Mutations in a nanobody against a phage minor tail protein

The starting design is a nanobody modelled against a largely helical patch of a minor tail protein from an unclassified Caudoviricetes phage.

Target sequence: MTRTTIVDVRRVFTERYVSQLQTLGYPTDGLSLERTESRAFIVVDDNDDRRPGPGVVGNGMEAGMIGGTAAEAYETLVTIAKTLEFAGGWMVQNAERVLR

Starting nanobody: QVQLQESGGGLVQPGGSLRLSCAASGGSVGYGLMSWVRQAPGEGREWVSSIVGKDARTFYADSVKGRFTIARDNVKNTLYLLMDSLKSDDTAVYYCAKLQLDLAFRLVVHWGQGTQVTVSS

The two are predicted to dock like this:
Amino acid sequence: MTRTTIVDVRRVFTERYVSQLQTLGYPTDGLSLERTESRAFIVVDDNDDRRPGPGVVGNGMEAGMIGGTAAEAYETLVTIAKTLEFAGGWMVQNAERVLR
Amino acid sequence: QVQLQESGGGLVQPGGSLRLSCAASGGSVGYGLMSWVRQAPGEGREWVSSIVGKDARTFYADSVKGRFTIARDNVKNTLYLLMDSLKSDDTAVYYCAKLQLDLAFRLVVHWGQGTQVTVSS
């Protein structure tokens, strides 16, 4: 069995989460994956004010927290990325209706 | 913030060709969904074509498929519509539009001012 690593978390952050936000046109320049002093993973958007990244539910022990372990953080990012992928598909499929 | 300015419209004969340009600022043509939409006199808006910013997949209305080509230049931050085999039914004001999510995760459309295309003998 393969353990989830920090490299896996960075890969899903870049290749799915950030990538799908770019497809949706969200400005990604302020997005970062960070570690807290307690080594938890957080996703923050520092575009205007520092805030949790899109789709991240705040109000854990730290704003923007996606998991205390690499496995938890990976699972959280995959879950959010699937939602973004669905939203992107909807936007493309419904452009005709939206742009009327 | 995001601003779109179309150009390249004009008067052409049936069977002719035109290239429309849409210069973008305040946002990248390489992100979101860039589209062309047209409006003929007395008609509602008709979606013409879209290109997905990230992966450049293209989509066309049946009425223009095979005749029109959507393209972009990320360096110049410009969207194009290459129109061939123009017909009188293509006479319209052509708008550039950008579909994206904003920072509040809401779907937003940015519109250009439009450029007139007239296909007439």

All structures here are computer models, and all binding effects are predicted from them rather than measured. Numbering runs sequentially along each chain, not by an antibody scheme.

In the nanobody's first binding loop, CDR1, Y31 and G32 meet target Q22, T23 and G25, where a helix gives way to a loop. Binder L33, V52 and F59 gather around target V92. In CDR3, binder L101 forms a backbone hydrogen bond with target L24, while binder L99 and L107 lie against target M91 and V98. Binder V37, V109 and W111 surround the target's own L99.

Problem: Would the variant with Y to I at position 31 be preferred over the starting design?

Solution: No, the start is predicted to bind better and remains the running best. Binder Y31 rests against target Q22 and G25. The isoleucine variant cannot be placed reliably, so its contacts offer no explanation.

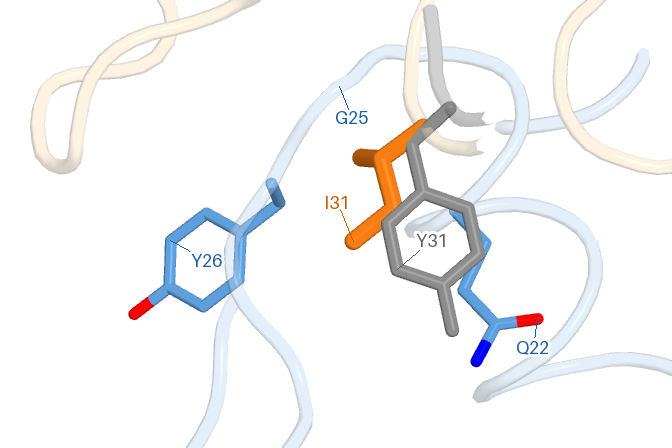
Y to I at position 31 near target Q22, G25 and Y26, with the old side chain gray, the new one orange and target residues blue. Each close-up shows one of several predicted models, with close polar atoms joined by dashes; some don't hold up in repeat predictions, and the text doesn't count them.

Problem: Does L to E at position 99 damage the interface?

Solution: Yes, predicted binding suffers greatly. Binder L99 touches target M91 and V98. The variant's placement is uncertain, but burying a charge among these nonpolar side chains probably costs it favorable interactions with water.

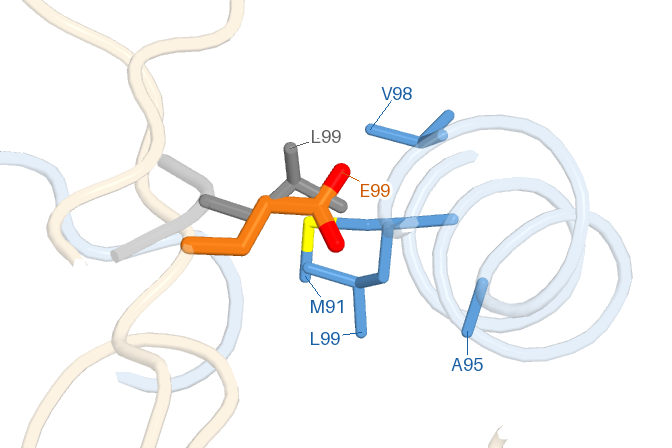
L to E at position 99, with target M91, A95, V98 and L99.

Problem: With L to A at position 33 and L to Y at position 101, does the variant bind better or worse than the running best?

Solution: Worse; predicted binding drops. The original leucines contact target V92 and L24, respectively, and no dependable arrangement emerges for their replacements. Either mutation could be responsible.

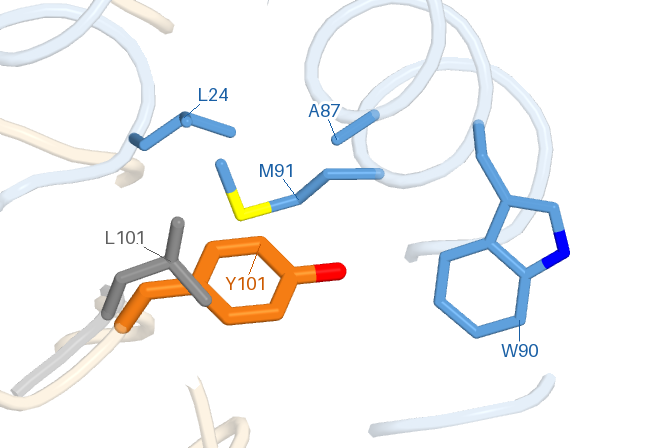
L to Y at position 101, with target L24, A87, W90 and M91.

Problem: Would A to N at position 97 plus L to W at position 101 beat the running best?

Solution: No, the running best is expected to bind far better. Binder A97 grazes target L99, and binder L101 sits against target L24. Both replacements are larger and might crowd the interface, but the variant's position is unresolved.

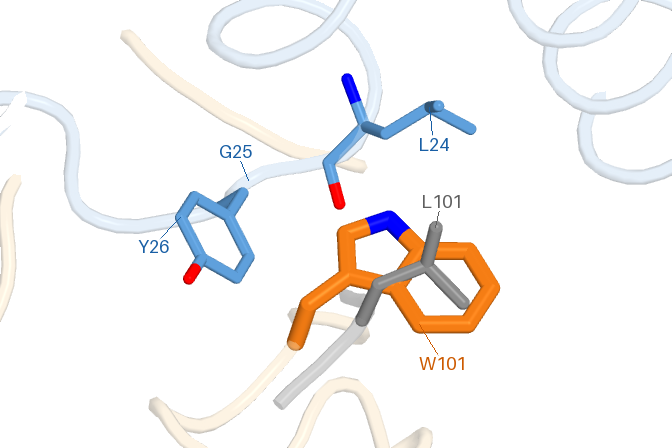
L to W at position 101, overlaid on the earlier design's pose, with target L24, G25 and Y26.

Problem: Does G to Q at position 32 harm binding?

Solution: Yes, severely, according to the prediction. Binder G32 makes backbone hydrogen bonds with target Q22 and T23. The variant has no reliable pose; glycine, lacking a side chain, may allow a close approach that glutamine cannot.

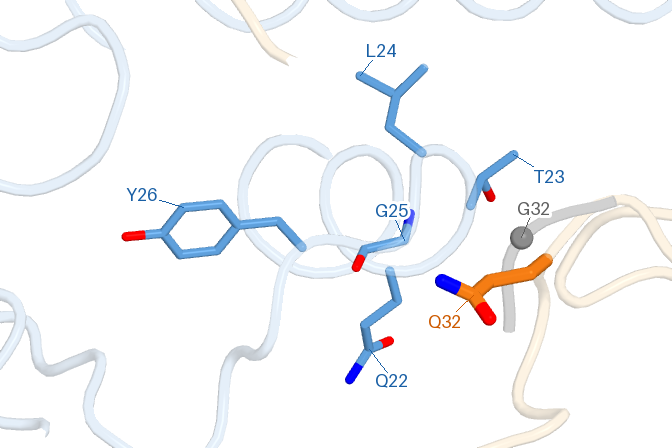
G to Q at position 32, with target Q22 through Y26.

Problem: Does the variant with Y to L at position 31 bind the target better or worse than the running best?

Solution: Better; predicted binding improves, and this variant becomes the running best. Binder L31 touches target Q22 and G25 just as tyrosine does, while binder Q100 loses its hydrogen bond and packing with target G25. Leucine may fit the helix end more comfortably, though the contacts alone do not explain the gain.

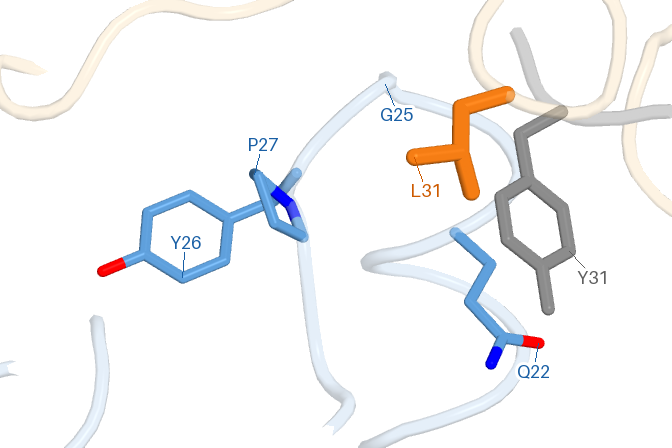
Y to L at position 31, with target Q22, G25, Y26 and P27.

Problem: Would G to N at position 32 be preferred for engaging the target?

Solution: No, the running best is predicted to bind far better. Its G32 bonds to the backbone of target Q22, whereas the asparagine variant cannot be positioned with confidence. As with glutamine, there may be no room for a side chain.

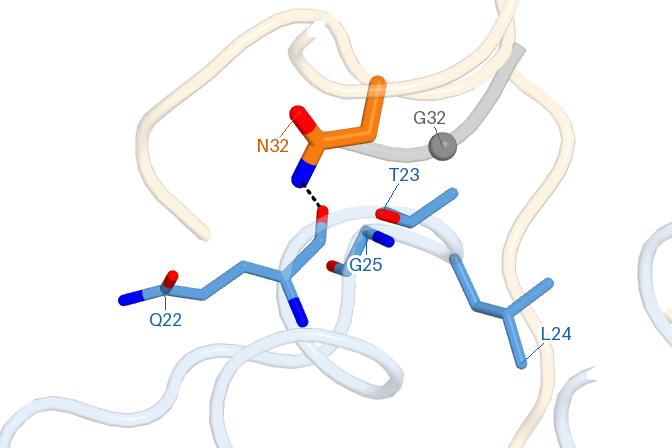
G to N at position 32, with target Q22 through G25.

Problem: Does K to P at position 54 damage the interface?

Solution: No, it is predicted to benefit binding and is carried forward. In the running best this CDR2 lysine lies against target S19 and Q22, and proline does likewise. Elsewhere, binder L31 gains target Y26 and P27, and binder L33 gains target A95, while binder L107 and V109 lose their packing against target M91 and L99, respectively. Proline's ring restricts the backbone and may steady the loop.

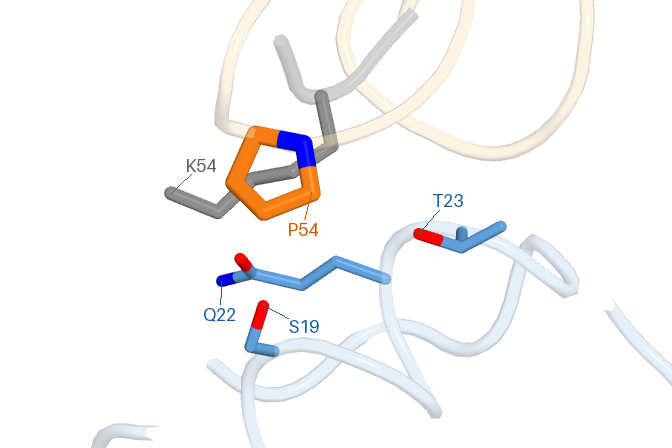
K to P at position 54, with target S19, Q22 and T23.

Problem: Does the nanobody bind better or worse with Q to R at position 100 and L to I at position 101?

Solution: Better; computed binding improves, and both mutations join the running best. Binder Q100, which has regained its hydrogen bond to target G25, gives way to an arginine that only brushes the target. Binder I101 keeps the backbone bond to target L24 and contact with target L24, A87 and M91, but not W90. Binder L107 now reaches target W90 and M91, and binder L99 meets target L99. This nonpolar repacking may explain the gain, but neither mutation can be credited alone.

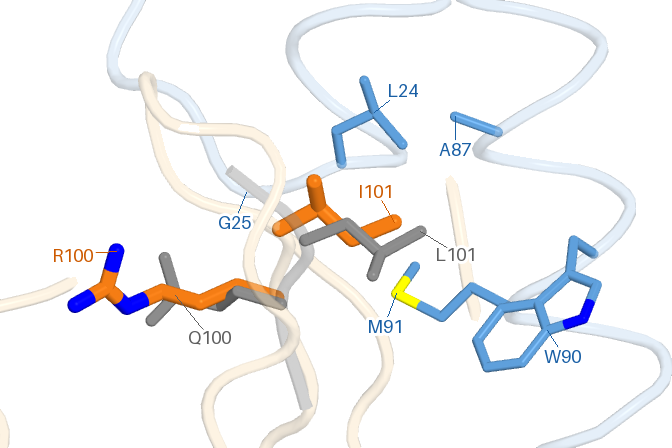
Q to R at position 100 and L to I at position 101, with target L24, G25, A87, W90 and M91.

Problem: Would S to R at position 35 plus V to L at position 109 be preferred over the running best?

Solution: No, predicted binding is far weaker. Binder S35 and V109 both skim target L99, and the variant has no trustworthy placement. A long, charged arginine may suit that nonpolar spot poorly, though its effect is not isolated.

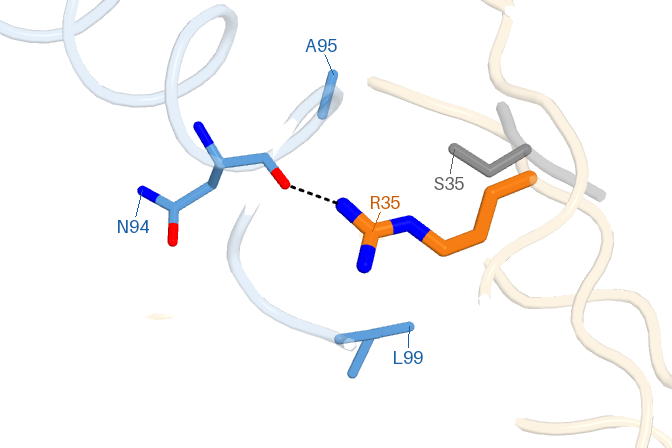
S to R at position 35, with target N94, A95 and L99.

Problem: Does F to Y at position 105 weaken the interface?

Solution: No, binding is expected to hold about level. Binder F105 contacts target T83; tyrosine keeps that contact and adds target A87. The extra hydroxyl seems tolerated without clear benefit, so phenylalanine stays.

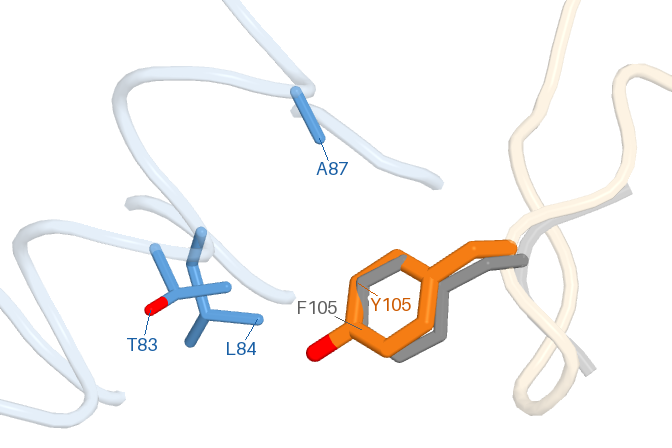
F to Y at position 105, with target T83, L84 and A87.

Problem: Does the variant with L to F at position 33 and G to T at position 53 bind the target better or worse than the running best?

Solution: Much worse; predicted binding falls sharply. Binder L33 nestles against target V92 and A95, and binder G53 lightly touches target T23. Both mutations add bulk, but without a dependable model of the complex the cause stays open.

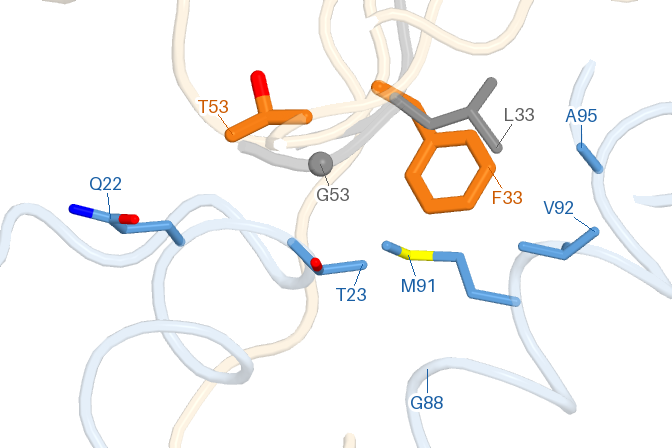
L to F at position 33 and G to T at position 53, with target T23, M91, V92 and A95.

Problem: Would S to T at position 28 with L to Y at position 31 engage the target better?

Solution: No, the running best is predicted to bind better. Neither residue at binder position 28 makes steady contact. The restored binder Y31 gains a hydrogen bond to target Q22 but lacks leucine's contact with target Y26. The earlier comparison of leucine and tyrosine points to position 31 as the likelier cause.

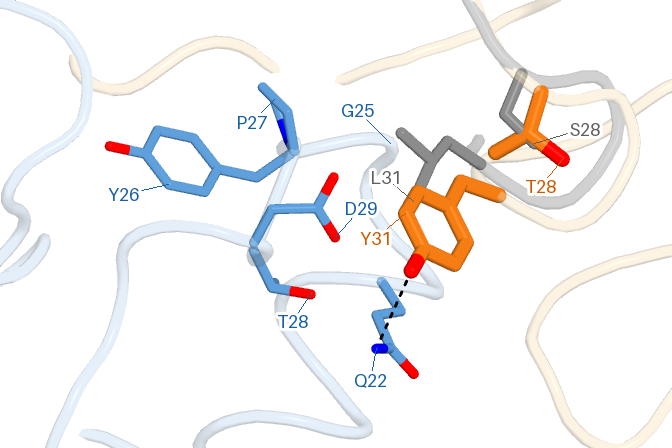
S to T at position 28 and L to Y at position 31, with target Q22, G25, Y26 and P27.

Problem: Does combining L to Y at position 33 with R to L at position 100 damage the interface?

Solution: Yes, modelled binding suffers greatly. Binder Y33 keeps target V92 and A95 and adds M91, while binder position 100 remains only marginally in contact. However, binder P54 loses target S19, and binder L99 loses target L99. The larger ring may unsettle the surrounding fit, although either mutation could contribute.

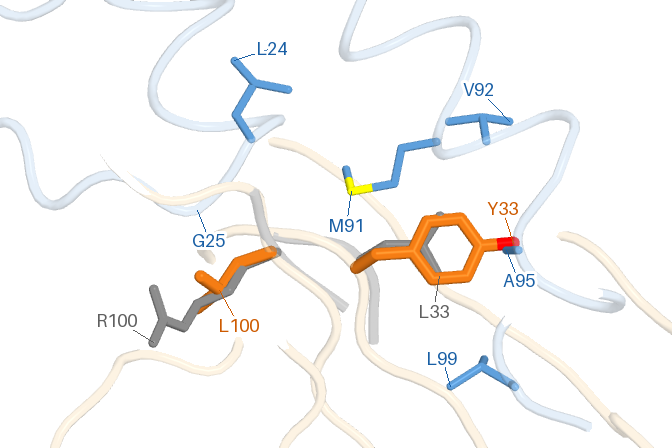
L to Y at position 33 and R to L at position 100, with target L24, G25, M91, V92 and A95.

Problem: Does the nanobody bind better or worse with L to D at position 99 and L to R at position 107?

Solution: Far worse, by prediction. Together the two leucines cover target W90, M91, A95, V98 and L99. Aspartate hardly reaches this surface, and arginine gives up target W90 and M91, though it touches target V98 and L99 and hydrogen bonds to the former's backbone. Binder L33 also loses target V92, and binder R45 loses target R100. The new bond probably cannot repay so much lost packing.

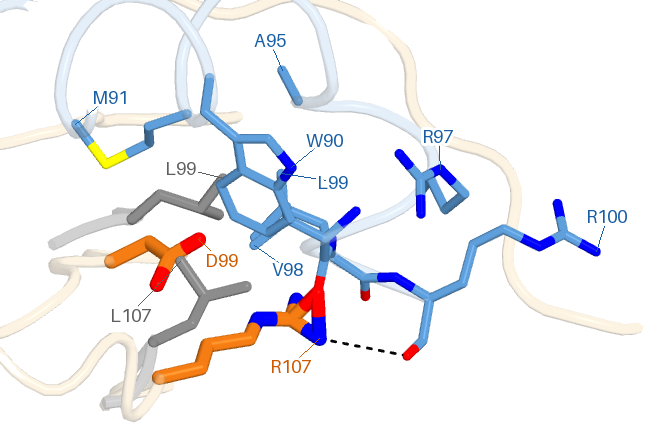
L to D at position 99 and L to R at position 107, with target W90, M91, A95, V98 and L99.

Problem: Would L to F at position 31 be preferred over the running best?

Solution: No, leucine is predicted to bind better. Like tyrosine, phenylalanine touches target Q22, G25 and P27 but misses Y26, suggesting that a flat ring fits this loop less well.

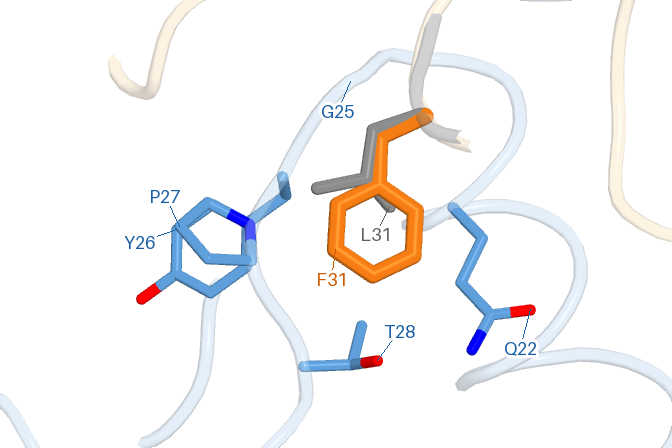
L to F at position 31, with target Q22, G25, Y26 and P27.

Problem: Does L to F at position 99 harm binding?

Solution: Yes, the predicted loss is large. Phenylalanine keeps target A95 and L99 but loses M91 and V98. Binder W47 and I101 gain contacts, while binder L33, V52 and R45 lose some. The site appears to need leucine's shape as well as its nonpolar character.

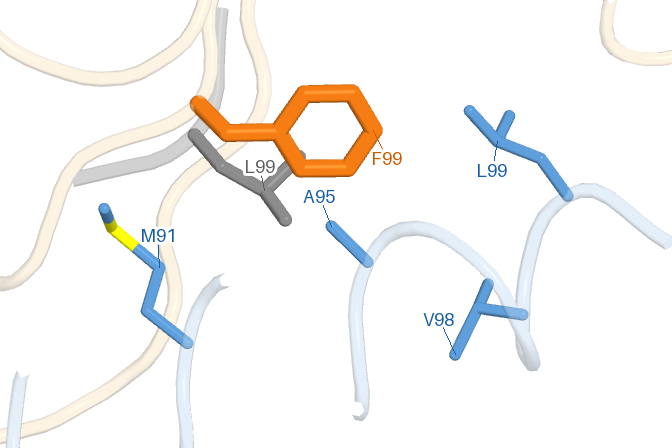
L to F at position 99, with target M91, A95, V98 and L99.

Problem: Does S to L at position 35 give better or worse binding?

Solution: Worse; computed binding drops steeply. Leucine presses against target L99, which serine only grazes, and binder V109 joins it there. Meanwhile binder L33 loses target A95 and binder R45 loses target R100, so the added bulk may wedge the surfaces apart.

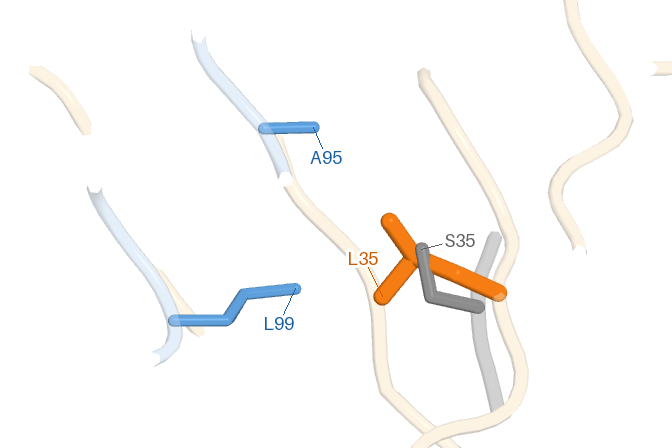
S to L at position 35, with target A95 and L99.

Problem: Would L to W at position 33 be preferred for engaging the target?

Solution: No, the running best is expected to bind far better. Binder L33 fits against target V92 and A95. Tryptophan is plausibly too large for that space, although the variant's pose is too uncertain to confirm it.

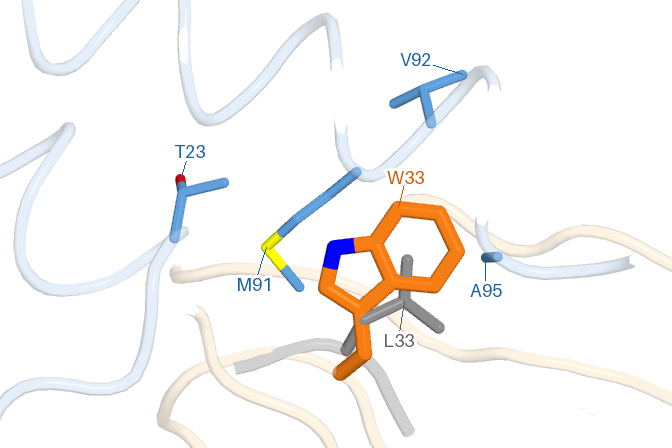
L to W at position 33, with target T23, M91, V92 and A95.

The best design in this series carries Y to L at position 31, K to P at position 54, Q to R at position 100 and L to I at position 101. Its interface is modelled with confidence, and it is predicted to bind far better than the start.

Final nanobody: QVQLQESGGGLVQPGGSLRLSCAASGGSVGLGLMSWVRQAPGEGREWVSSIVGPDARTFYADSVKGRFTIARDNVKNTLYLLMDSLKSDDTAVYYCAKLRIDLAFRLVVHWGQGTQVTVSS

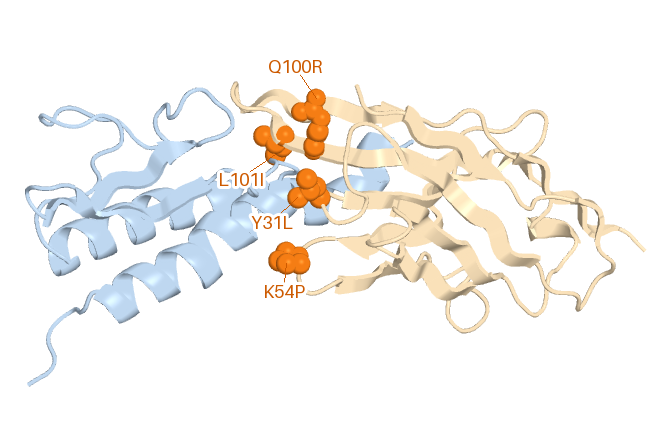
The final complex, with the target pale blue, the binder pale orange and side chains that differ from the start as orange spheres.

The predictions favor a binder that covers the target's helical surface from A87 to L99 with medium-sized aliphatic side chains: leucine at binder positions 33, 99 and 107, and isoleucine at 101, alongside arginine at 100. The evidence is most direct at binder positions 33 and 99, since the others change only in pairs. Around target S19 to P27, the favored binder residues are leucine at 31, glycine at 32 for close backbone hydrogen bonding, and proline at 54. Binder position 105 accepts phenylalanine or tyrosine.

In the binder, the predictions argue against negative charge at position 99, aromatic rings at 31, 33 or 99, isoleucine at 31, large side chains at 35, and replacing glycine at 32. They favor side chains that fit without disturbing their neighbors over those that merely add a contact.